# Mutations in an antibody Fv designed against BOLA2

The target was the land plant (Embryophyta) protein BOLA2: MVTKEQVEASLTSKLKPIHLEVIDISGGCGSSFEVEVVSEQFEGKRLLERHRMVNAALEEEMKEIHALSIKKAQTPQQWKPPSQDSATLTKDA

The starting Fv, numbered sequentially along its heavy (H:) and light (L:) chains, was: VH: QVQLVQSGAEVKKPGSSVKVSCKASGYTFGNNFVSWVRQAPGQGLEWMGRIFPSFGLTNYAQKFQGRVTITADKSTSTAYMELSSLRSEDTAVYYCARILYYIPPNNNDEYWGQGTTVTVSS VL: QSVLTQPPSASGTPGQRVTISCSGSSSKIALLDINWYQQLPGTAPKLLIYDNDERLRGVPDRFSGSKSGTSASLAISGLQSEDEADYYCAAWGVSKKEFVFGGGIKLTVL

The two are predicted to dock like this:
């Protein structure tokens, strides 16, 4: 059985993302996952190659899971996270 | 040449807050995490949190969640760490650092500030 | 509950090979990429090893890292008096999204 933690670890080790989100969409059964990956390693790669890089990073896990949905495969320059505290960046000293 | 220069030592009363600054130079401030790590006297290292300044993306250690706030000012290349509701056990040296959470292919440099001593005494 | 555990101290004599350990509860350390830090007295920590076994540029090759099962190790061959320091293992905890240091180990060179 593939765990969310195993998927997170493999993607982190191979792709070194600055942002990673992994969701088990099979209700915790470990058979289907959705991922968002933001990595500088995607620089200069077209979308198909980025998806191939994600699949390659999960080569062992893919032998046991039924589905992988890659929701995002972006460079840091492409990715704009929701602003959480950006309004507090300017401060009097 | 990369430098992280921190604000000077502070003496604080229990219940108050402290805000430590960390001015960065020699690299692209917005595109690198700035992290905060503390070390109480005779104790080990404790990671407090980090910020990615371009996005304001933060992560905090569970231990400090709710008491720590990390911010960044890109115009001055300065990161800040504020710790609230201070107690005597918060007495420590506080470091800022460009910790390498990942090693990009052509860059594997990690840099630490000189440390800021915060003393919490009644 | 701590992910990374280190013994509090170790010692060796000049010229010896010493091994400093870092262990995790259960199988969690197998999923982590382990870094090693040296902290000399009165100084900030210095990264020595990243990704389990990769030496940072400028680090002598007598420092080496390895990981096996539930344990990671830093080996120092040809021990020198200037190697007397505190050593920390560390890793990014992917699921909790926080960086974790081990408790540190004080190496004394006799």
């Amino acid at each position: 059985m593939v765990t969310k933690e195993q998927v997170e670890a493999s993607l982190t080790s191979k792709l070194k993302p600055i942002h990673l989100e992994v969701i088990d969409i099979s209700g915790g059964c470990g058979s289907s996952f959705e991922v968002e990956v933001v990595s500088e390693q995607f620089e200069g790669k077209r979308l198909l190659e980025r998806h191939r890089m994600v699949n390659a990073a999960l080569e062992e896990e893919m032998k046991e899971i039924h589905a992988l949905s890659i929701k995002k495969a972006q460079t840091p320059q492409q990715w704009k996270p929701p602003s959480q505290d950006s309004a507090t960046l300017t401060k009097d000293a | 040449q990369v430098q992280l220069v921190q604000s000077g030592a502070e003496v604080k009363k229990p219940g108050s807050s402290v805000k430590v600054s960390c001015k960065a130079s020699g690299y692209t401030f917005g595109n690198n995490f700035v992290s905060w790590v503390r070390q109480a006297p005779g104790q080990g290292l404790e990671w407090m949190g980090r910020i990615f300044p371009s996005f304001g993306l933060t992560n905090y250690a569970q231990k400090f969640q709710g008491r720590v706030t990390i911010t960044a000012d890109k115009s001055t290349s300065t990161a800040y760490m504020e710790l609230s509701s201070l107690r005597s056990e918060d007495t420590a040296v506080y470091y800022c650092a460009r910790i390498l959470y990942y090693i990009p292919p052509n860059n594997n440099d990690e840099y630490w500030g000189q440390g800021t001593t915060v003393t919490v005494s009644s | 509950q701590s992910v990374l555990t280190q013994p509090p101290s170790a010692s060796g004599t000049p010229g010896q090979r010493v091994t400093i350990s870092c262990s995790g509860s259960s199988s969690k350390i197998a999923l982590l990429d382990i870094n090693w830090y040296q902290q000399l007295p009165g100084t900030a920590p210095k990264l020595l090893i990243y990704d389990n076994d990769e030496r940072l540029r400028g680090v002598p090759d007598r420092f080496s890292g390895s990981k096996s099962g539930t344990s990671a190790s830093l080996a120092i061959s040809g021990l020198q008096s200037e190697d007397e320091a505190d050593y920390y293992c560390a890793a990014w905890g992917v699921s909790k999204k926080e960086f974790v240091f081990g408790g540190g180990i004080k190496l004394t060179v006799l």

All structures and binding outcomes were predicted by computation, and none was measured.

1. The double mutation H:F52V and H:Y102R was classified as affinity-reducing in the prediction. In the starting design, H:F52 in CDR-H2 rested against target I18, and H:Y102 in CDR-H3 lay against target K16. The variant could not be placed reliably on the target. Valine may have been too short to cover I18, and arginine may have been repelled by K16, but the two effects were not separated. The starting design remained the template, the best design so far and the basis for the next variant.

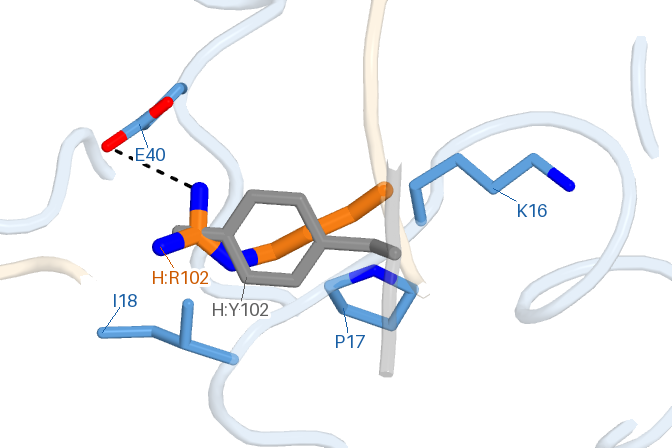
H:Y102R with target K16, P17, I18 and E40, showing the old side chain in gray, the new one in orange and target residues in blue. The close-ups each come from a single predicted structure, whose polar contacts are dashed; the description keeps to bonds found in a majority of the models.

2. Modelling suggested that H:F33Y with H:F55Y left affinity lower than the template's. H:F33 in CDR-H1 had contacted target I18, while H:F55 in CDR-H2 had covered the nonpolar rings of target P76, W79 and P81. No dependable binding mode emerged. Burying a hydroxyl without a hydrogen-bond partner is costly, but the loss could not be assigned to either tyrosine. The pair was discarded.

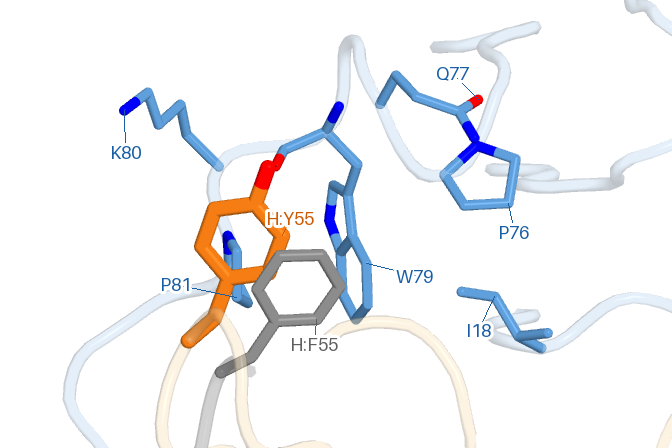
H:F55Y beside target P76, W79 and P81.

3. Relative to the template, L:L31G with L:S95N was predicted to disfavor complex formation. L:L31 in CDR-L1 had leaned on target helix residues E5 and A9, whereas L:S95 in CDR-L3 only grazed target E8. The variant's placement was uncertain. Glycine removes the side chain and loosens the backbone, which plausibly cost the helix contact, although the asparagine may also have contributed. Neither mutation was kept.

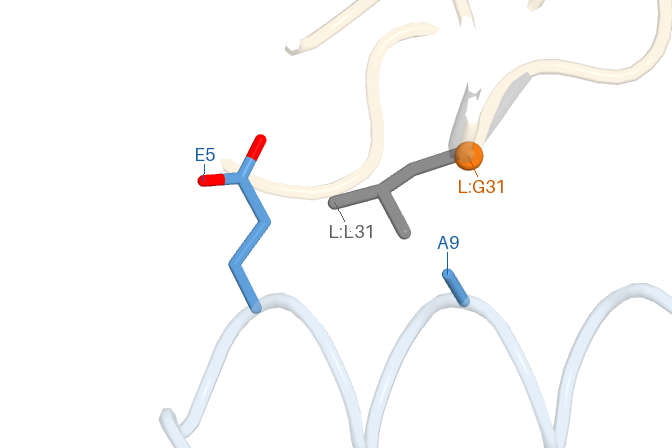
L:L31G, overlaid on the template's pose, with target E5 and A9.

4. Given H:F55V and H:L57F, the variant was expected to surpass the template in binding. The smaller H:V55 touched target P81 but gave up P76 and W79, while H:F57 took over the leucine's contact with target W79, and the Fv shifted. An aromatic ring may have suited the tryptophan better from this position in CDR-H2, though neither mutation was tested alone. This variant became the template.

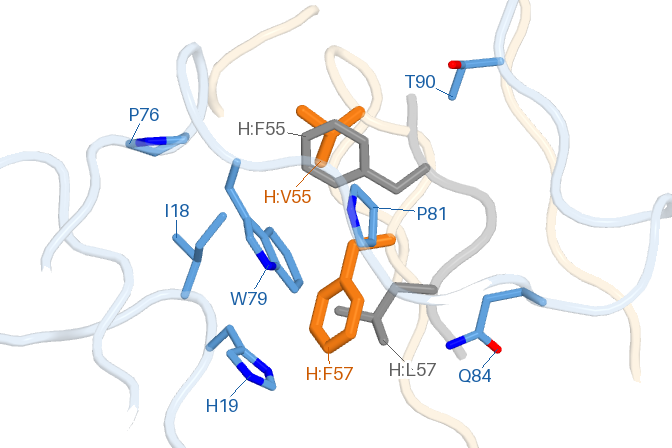
H:F55V and H:L57F with target H19, P76, W79, P81 and Q84.

5. The L:K97M variant, modelled with the target, appeared to be a far weaker binder than the new template. L:K97 in CDR-L3 had formed a salt bridge with E21 on a target strand, and with methionine no convincing complex was found. Methionine is similar in length to lysine but uncharged, so the charged amino group was probably what mattered. Lysine was retained.

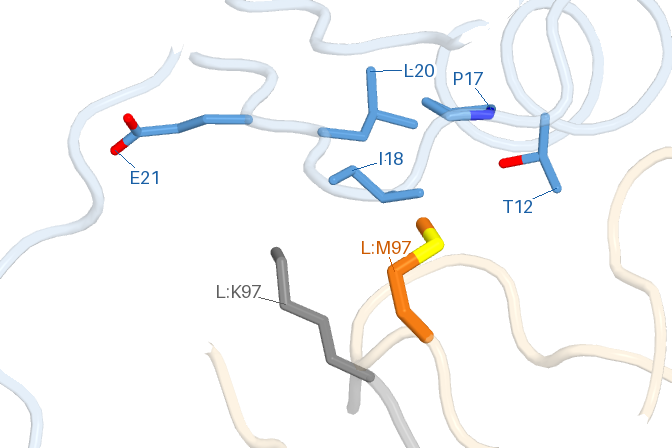
L:K97M near target T12, L20 and E21.

6. The prediction classed L:S95H as affinity-reducing. Histidine, like serine, only brushed target E5 and E8, although the Fv changed position. These marginal contacts did not explain the loss, and the template was unchanged.

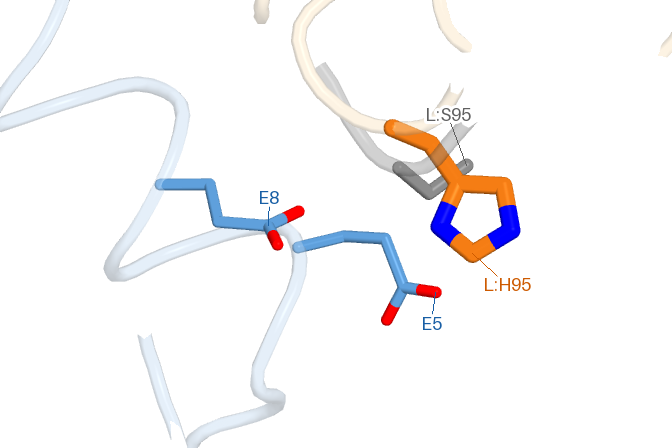
L:S95H beside target E5 and E8.

7. It seemed that L:L31N left predicted affinity far lower. In the template, the leucine lay across target E5, Q6 and A9; the asparagine variant had no well-defined placement. The methyl group of A9 and the carbon stems of its neighbors offer a nonpolar surface, which a polar amide probably matched poorly despite being close to leucine in size. The mutation was dropped.

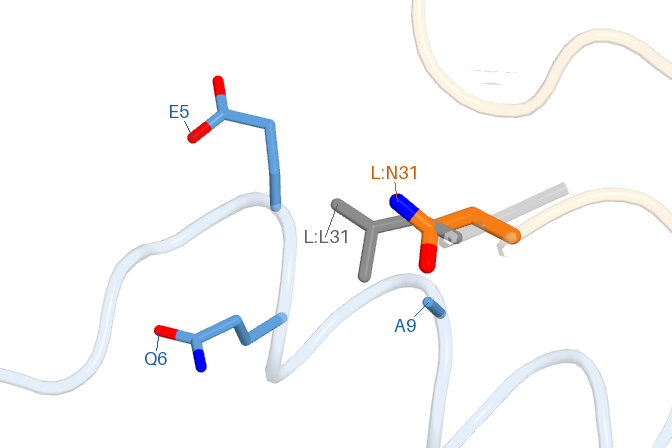
L:L31N with target E5, Q6 and A9.

8. Compared with the template, L:L31I was predicted to favor complex formation. Isoleucine kept the contacts with target E5 and A9 but no longer reached Q6. The gain therefore seemed to reflect shape: a side chain that stayed hydrophobic but branched nearer the backbone may have sat more snugly on the helix. L:I31 joined H:V55 and H:F57 in the template.

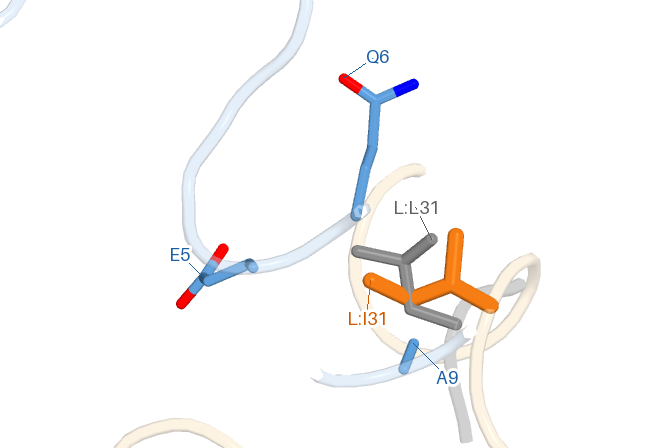
L:L31I with target E5, Q6 and A9.

9. With L:V94N, the variant was expected to fall far short of the template in binding. L:V94 in CDR-L3 had nestled against target E8, A9 and T12. Asparagine kept E8 and hydrogen-bonded to T12, but lost A9. The Fv also moved, parting H:Y102 from target P17 and breaking a salt bridge between L:K28 and target E5. The new hydrogen bond apparently did not repay these losses, and valine was kept.

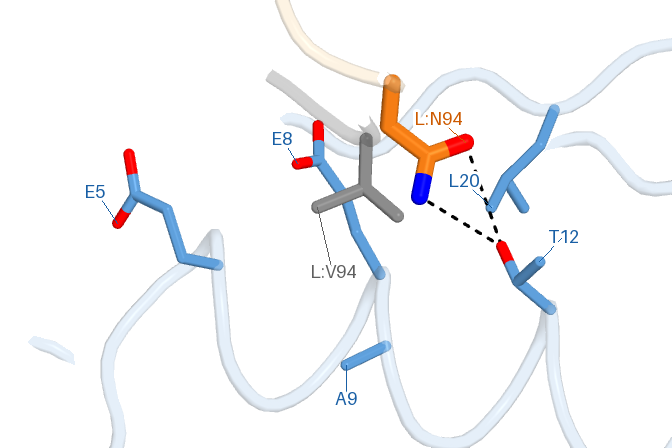
L:V94N among target E5, E8, A9 and T12.

10. The L:S95K variant was modelled as a much weaker binder than the template. Serine had made only glancing contact with target E5 and E8, and the lysine variant gave no trustworthy complex, leaving the cause unclear. Nearby glutamates were evidently not enough to make a long, positive side chain useful here. The template stood.

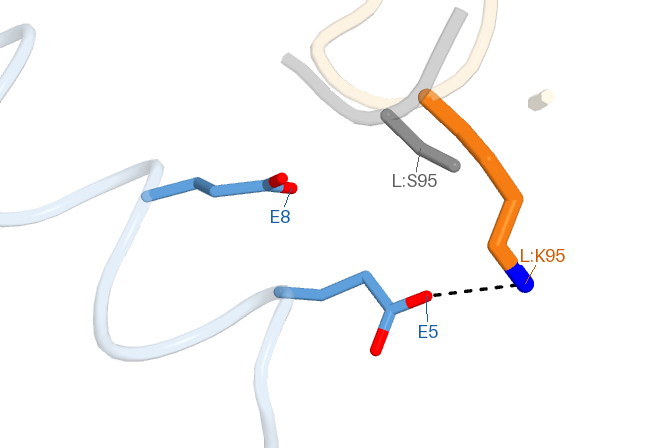
L:S95K beside target E5 and E8.

11. The computed classification of L:V94T was strongly affinity-reducing. Threonine still met target E8 and T12 but lost A9, and as the Fv shifted, H:Y102 left target T12 and P17. Because threonine has nearly the shape of valine, with a hydroxyl replacing a methyl group, polarity was the likely problem. The mutation was rejected.

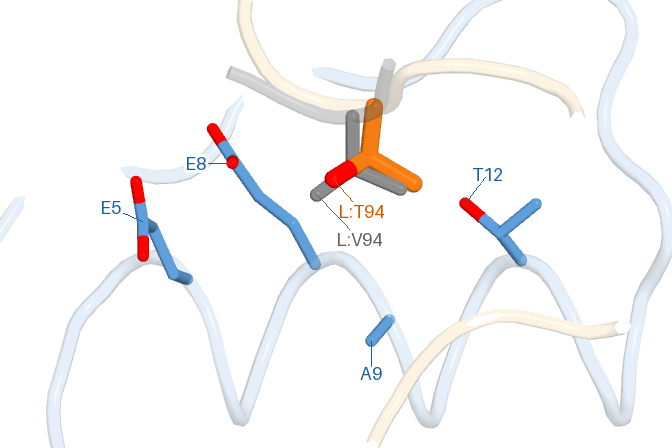
L:V94T among target E5, E8, A9 and T12.

12. H:F52Y with L:S95A appeared to leave predicted affinity about where it was. H:Y52 preserved the contacts with target I18 and P76, and also touched and hydrogen-bonded to target E40. L:A95 skimmed target E8 but no longer E5. Elsewhere, H:V55 gained target P76 and H:Y102 lost target P17. Gains and losses may have cancelled, or the new bond may merely have replaced bonds to water. Neither mutation was carried forward.

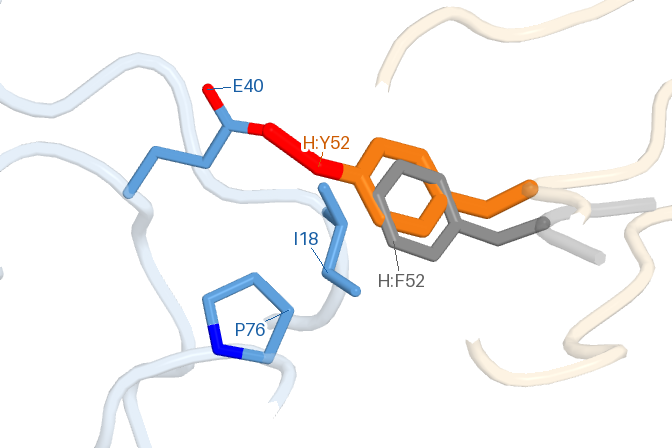
H:F52Y with target I18, E40 and P76.

13. Relative to the template, L:V94I was predicted to disfavor complex formation severely. Valine had fitted against target E8, A9 and T12, whereas the isoleucine variant could not be positioned with confidence. Isoleucine is also nonpolar and only one carbon larger, which suggested that this site had little room to spare. Valine again stayed.

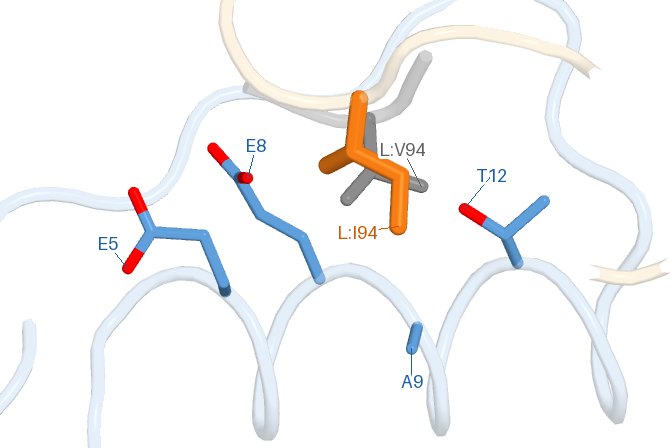
L:V94I among target E5, E8, A9 and T12.

14. Given H:Y102Q and L:K97L, the variant was expected to bind far less well than the template. H:Y102 had contacted target T12, K16 and P17 and hydrogen-bonded to the P17 backbone, while L:K97 had paired with target E21. No reliable arrangement was obtained. In view of variant 5, losing the lysine might have sufficed, so the cost of removing the tyrosine remained unknown. Both mutations were discarded.

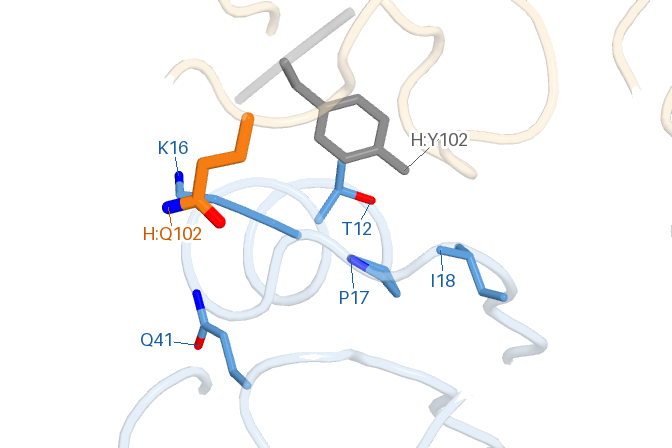
H:Y102Q, overlaid on the template's pose, with target T12, K16 and P17.

15. The H:F33Y variant, modelled in complex with the target, was seemingly a stronger binder than the template. The ring stayed against target I18, and the tyrosine added a hydrogen bond to that residue's backbone, a plausible source of the gain. The Fv also shifted: H:F52 reached target W79, L:K28 settled against target E5, L:K97 exchanged target E21 for E8 as its salt-bridge partner, and H:Y102 lost target P17. The result cast suspicion on H:F55Y in variant 2, although that template had been different. H:F33Y was kept.

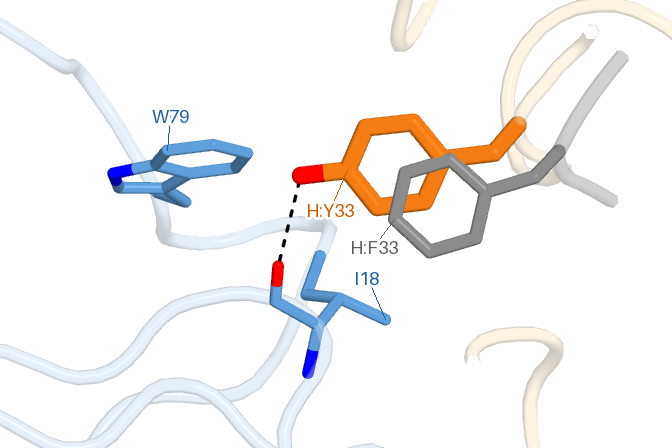
H:F33Y with target I18 and W79.

The best design overall was variant 15, which carried H:F33Y, H:F55V, H:L57F and L:L31I and was predicted to bind far better than the starting Fv: VH: QVQLVQSGAEVKKPGSSVKVSCKASGYTFGNNYVSWVRQAPGQGLEWMGRIFPSVGFTNYAQKFQGRVTITADKSTSTAYMELSSLRSEDTAVYYCARILYYIPPNNNDEYWGQGTTVTVSS VL: QSVLTQPPSASGTPGQRVTISCSGSSSKIAILDINWYQQLPGTAPKLLIYDNDERLRGVPDRFSGSKSGTSASLAISGLQSEDEADYYCAAWGVSKKEFVFGGGIKLTVL

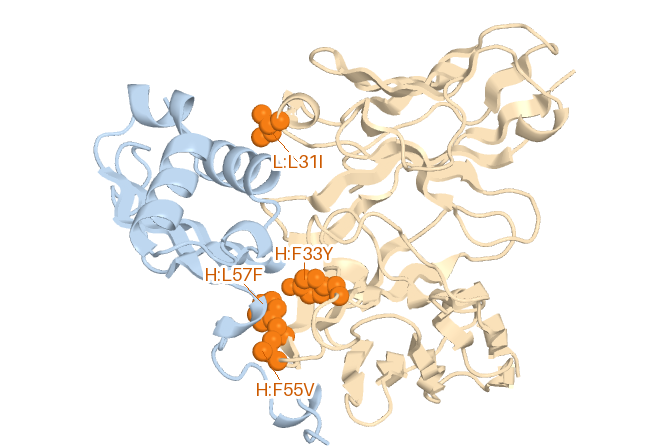
The final complex, with the target in pale blue, the Fv in pale orange and the side chains that differ from the start as orange spheres.

Along the target helix bearing E5, E8, A9 and T12, the predictions favored closely fitted aliphatic side chains. Isoleucine was the best residue tried at L:31, where asparagine fared very poorly. At L:94, valine was strongly preferred to both polar and larger replacements. L:95 was best kept small, avoiding histidine and lysine.

Around these contacts, the models favored complementary charges. L:97 called for lysine, which in the final complex paired with target E8 and hydrogen-bonded to the target L20 backbone; both variants that made it nonpolar did far worse. L:K28 paired with target E5, and L:D33 and L:D51 with target K16, although these positions were never varied.

On the heavy chain, the predictions favored aromatic residues over the target's I18 and W79 surface: tyrosine at H:33 to reach the I18 backbone, phenylalanine or possibly tyrosine at H:52, and valine at H:55 combined with phenylalanine at H:57, whose ring finally met target H19, W79, P81 and Q84. H:Y102 was replaced only in double mutants, so its own role stayed unresolved. Overall, an added hydrogen bond was favored where it preserved the residue's nonpolar contact, as at H:33, and disfavored where it came at the expense of that contact, as at L:94.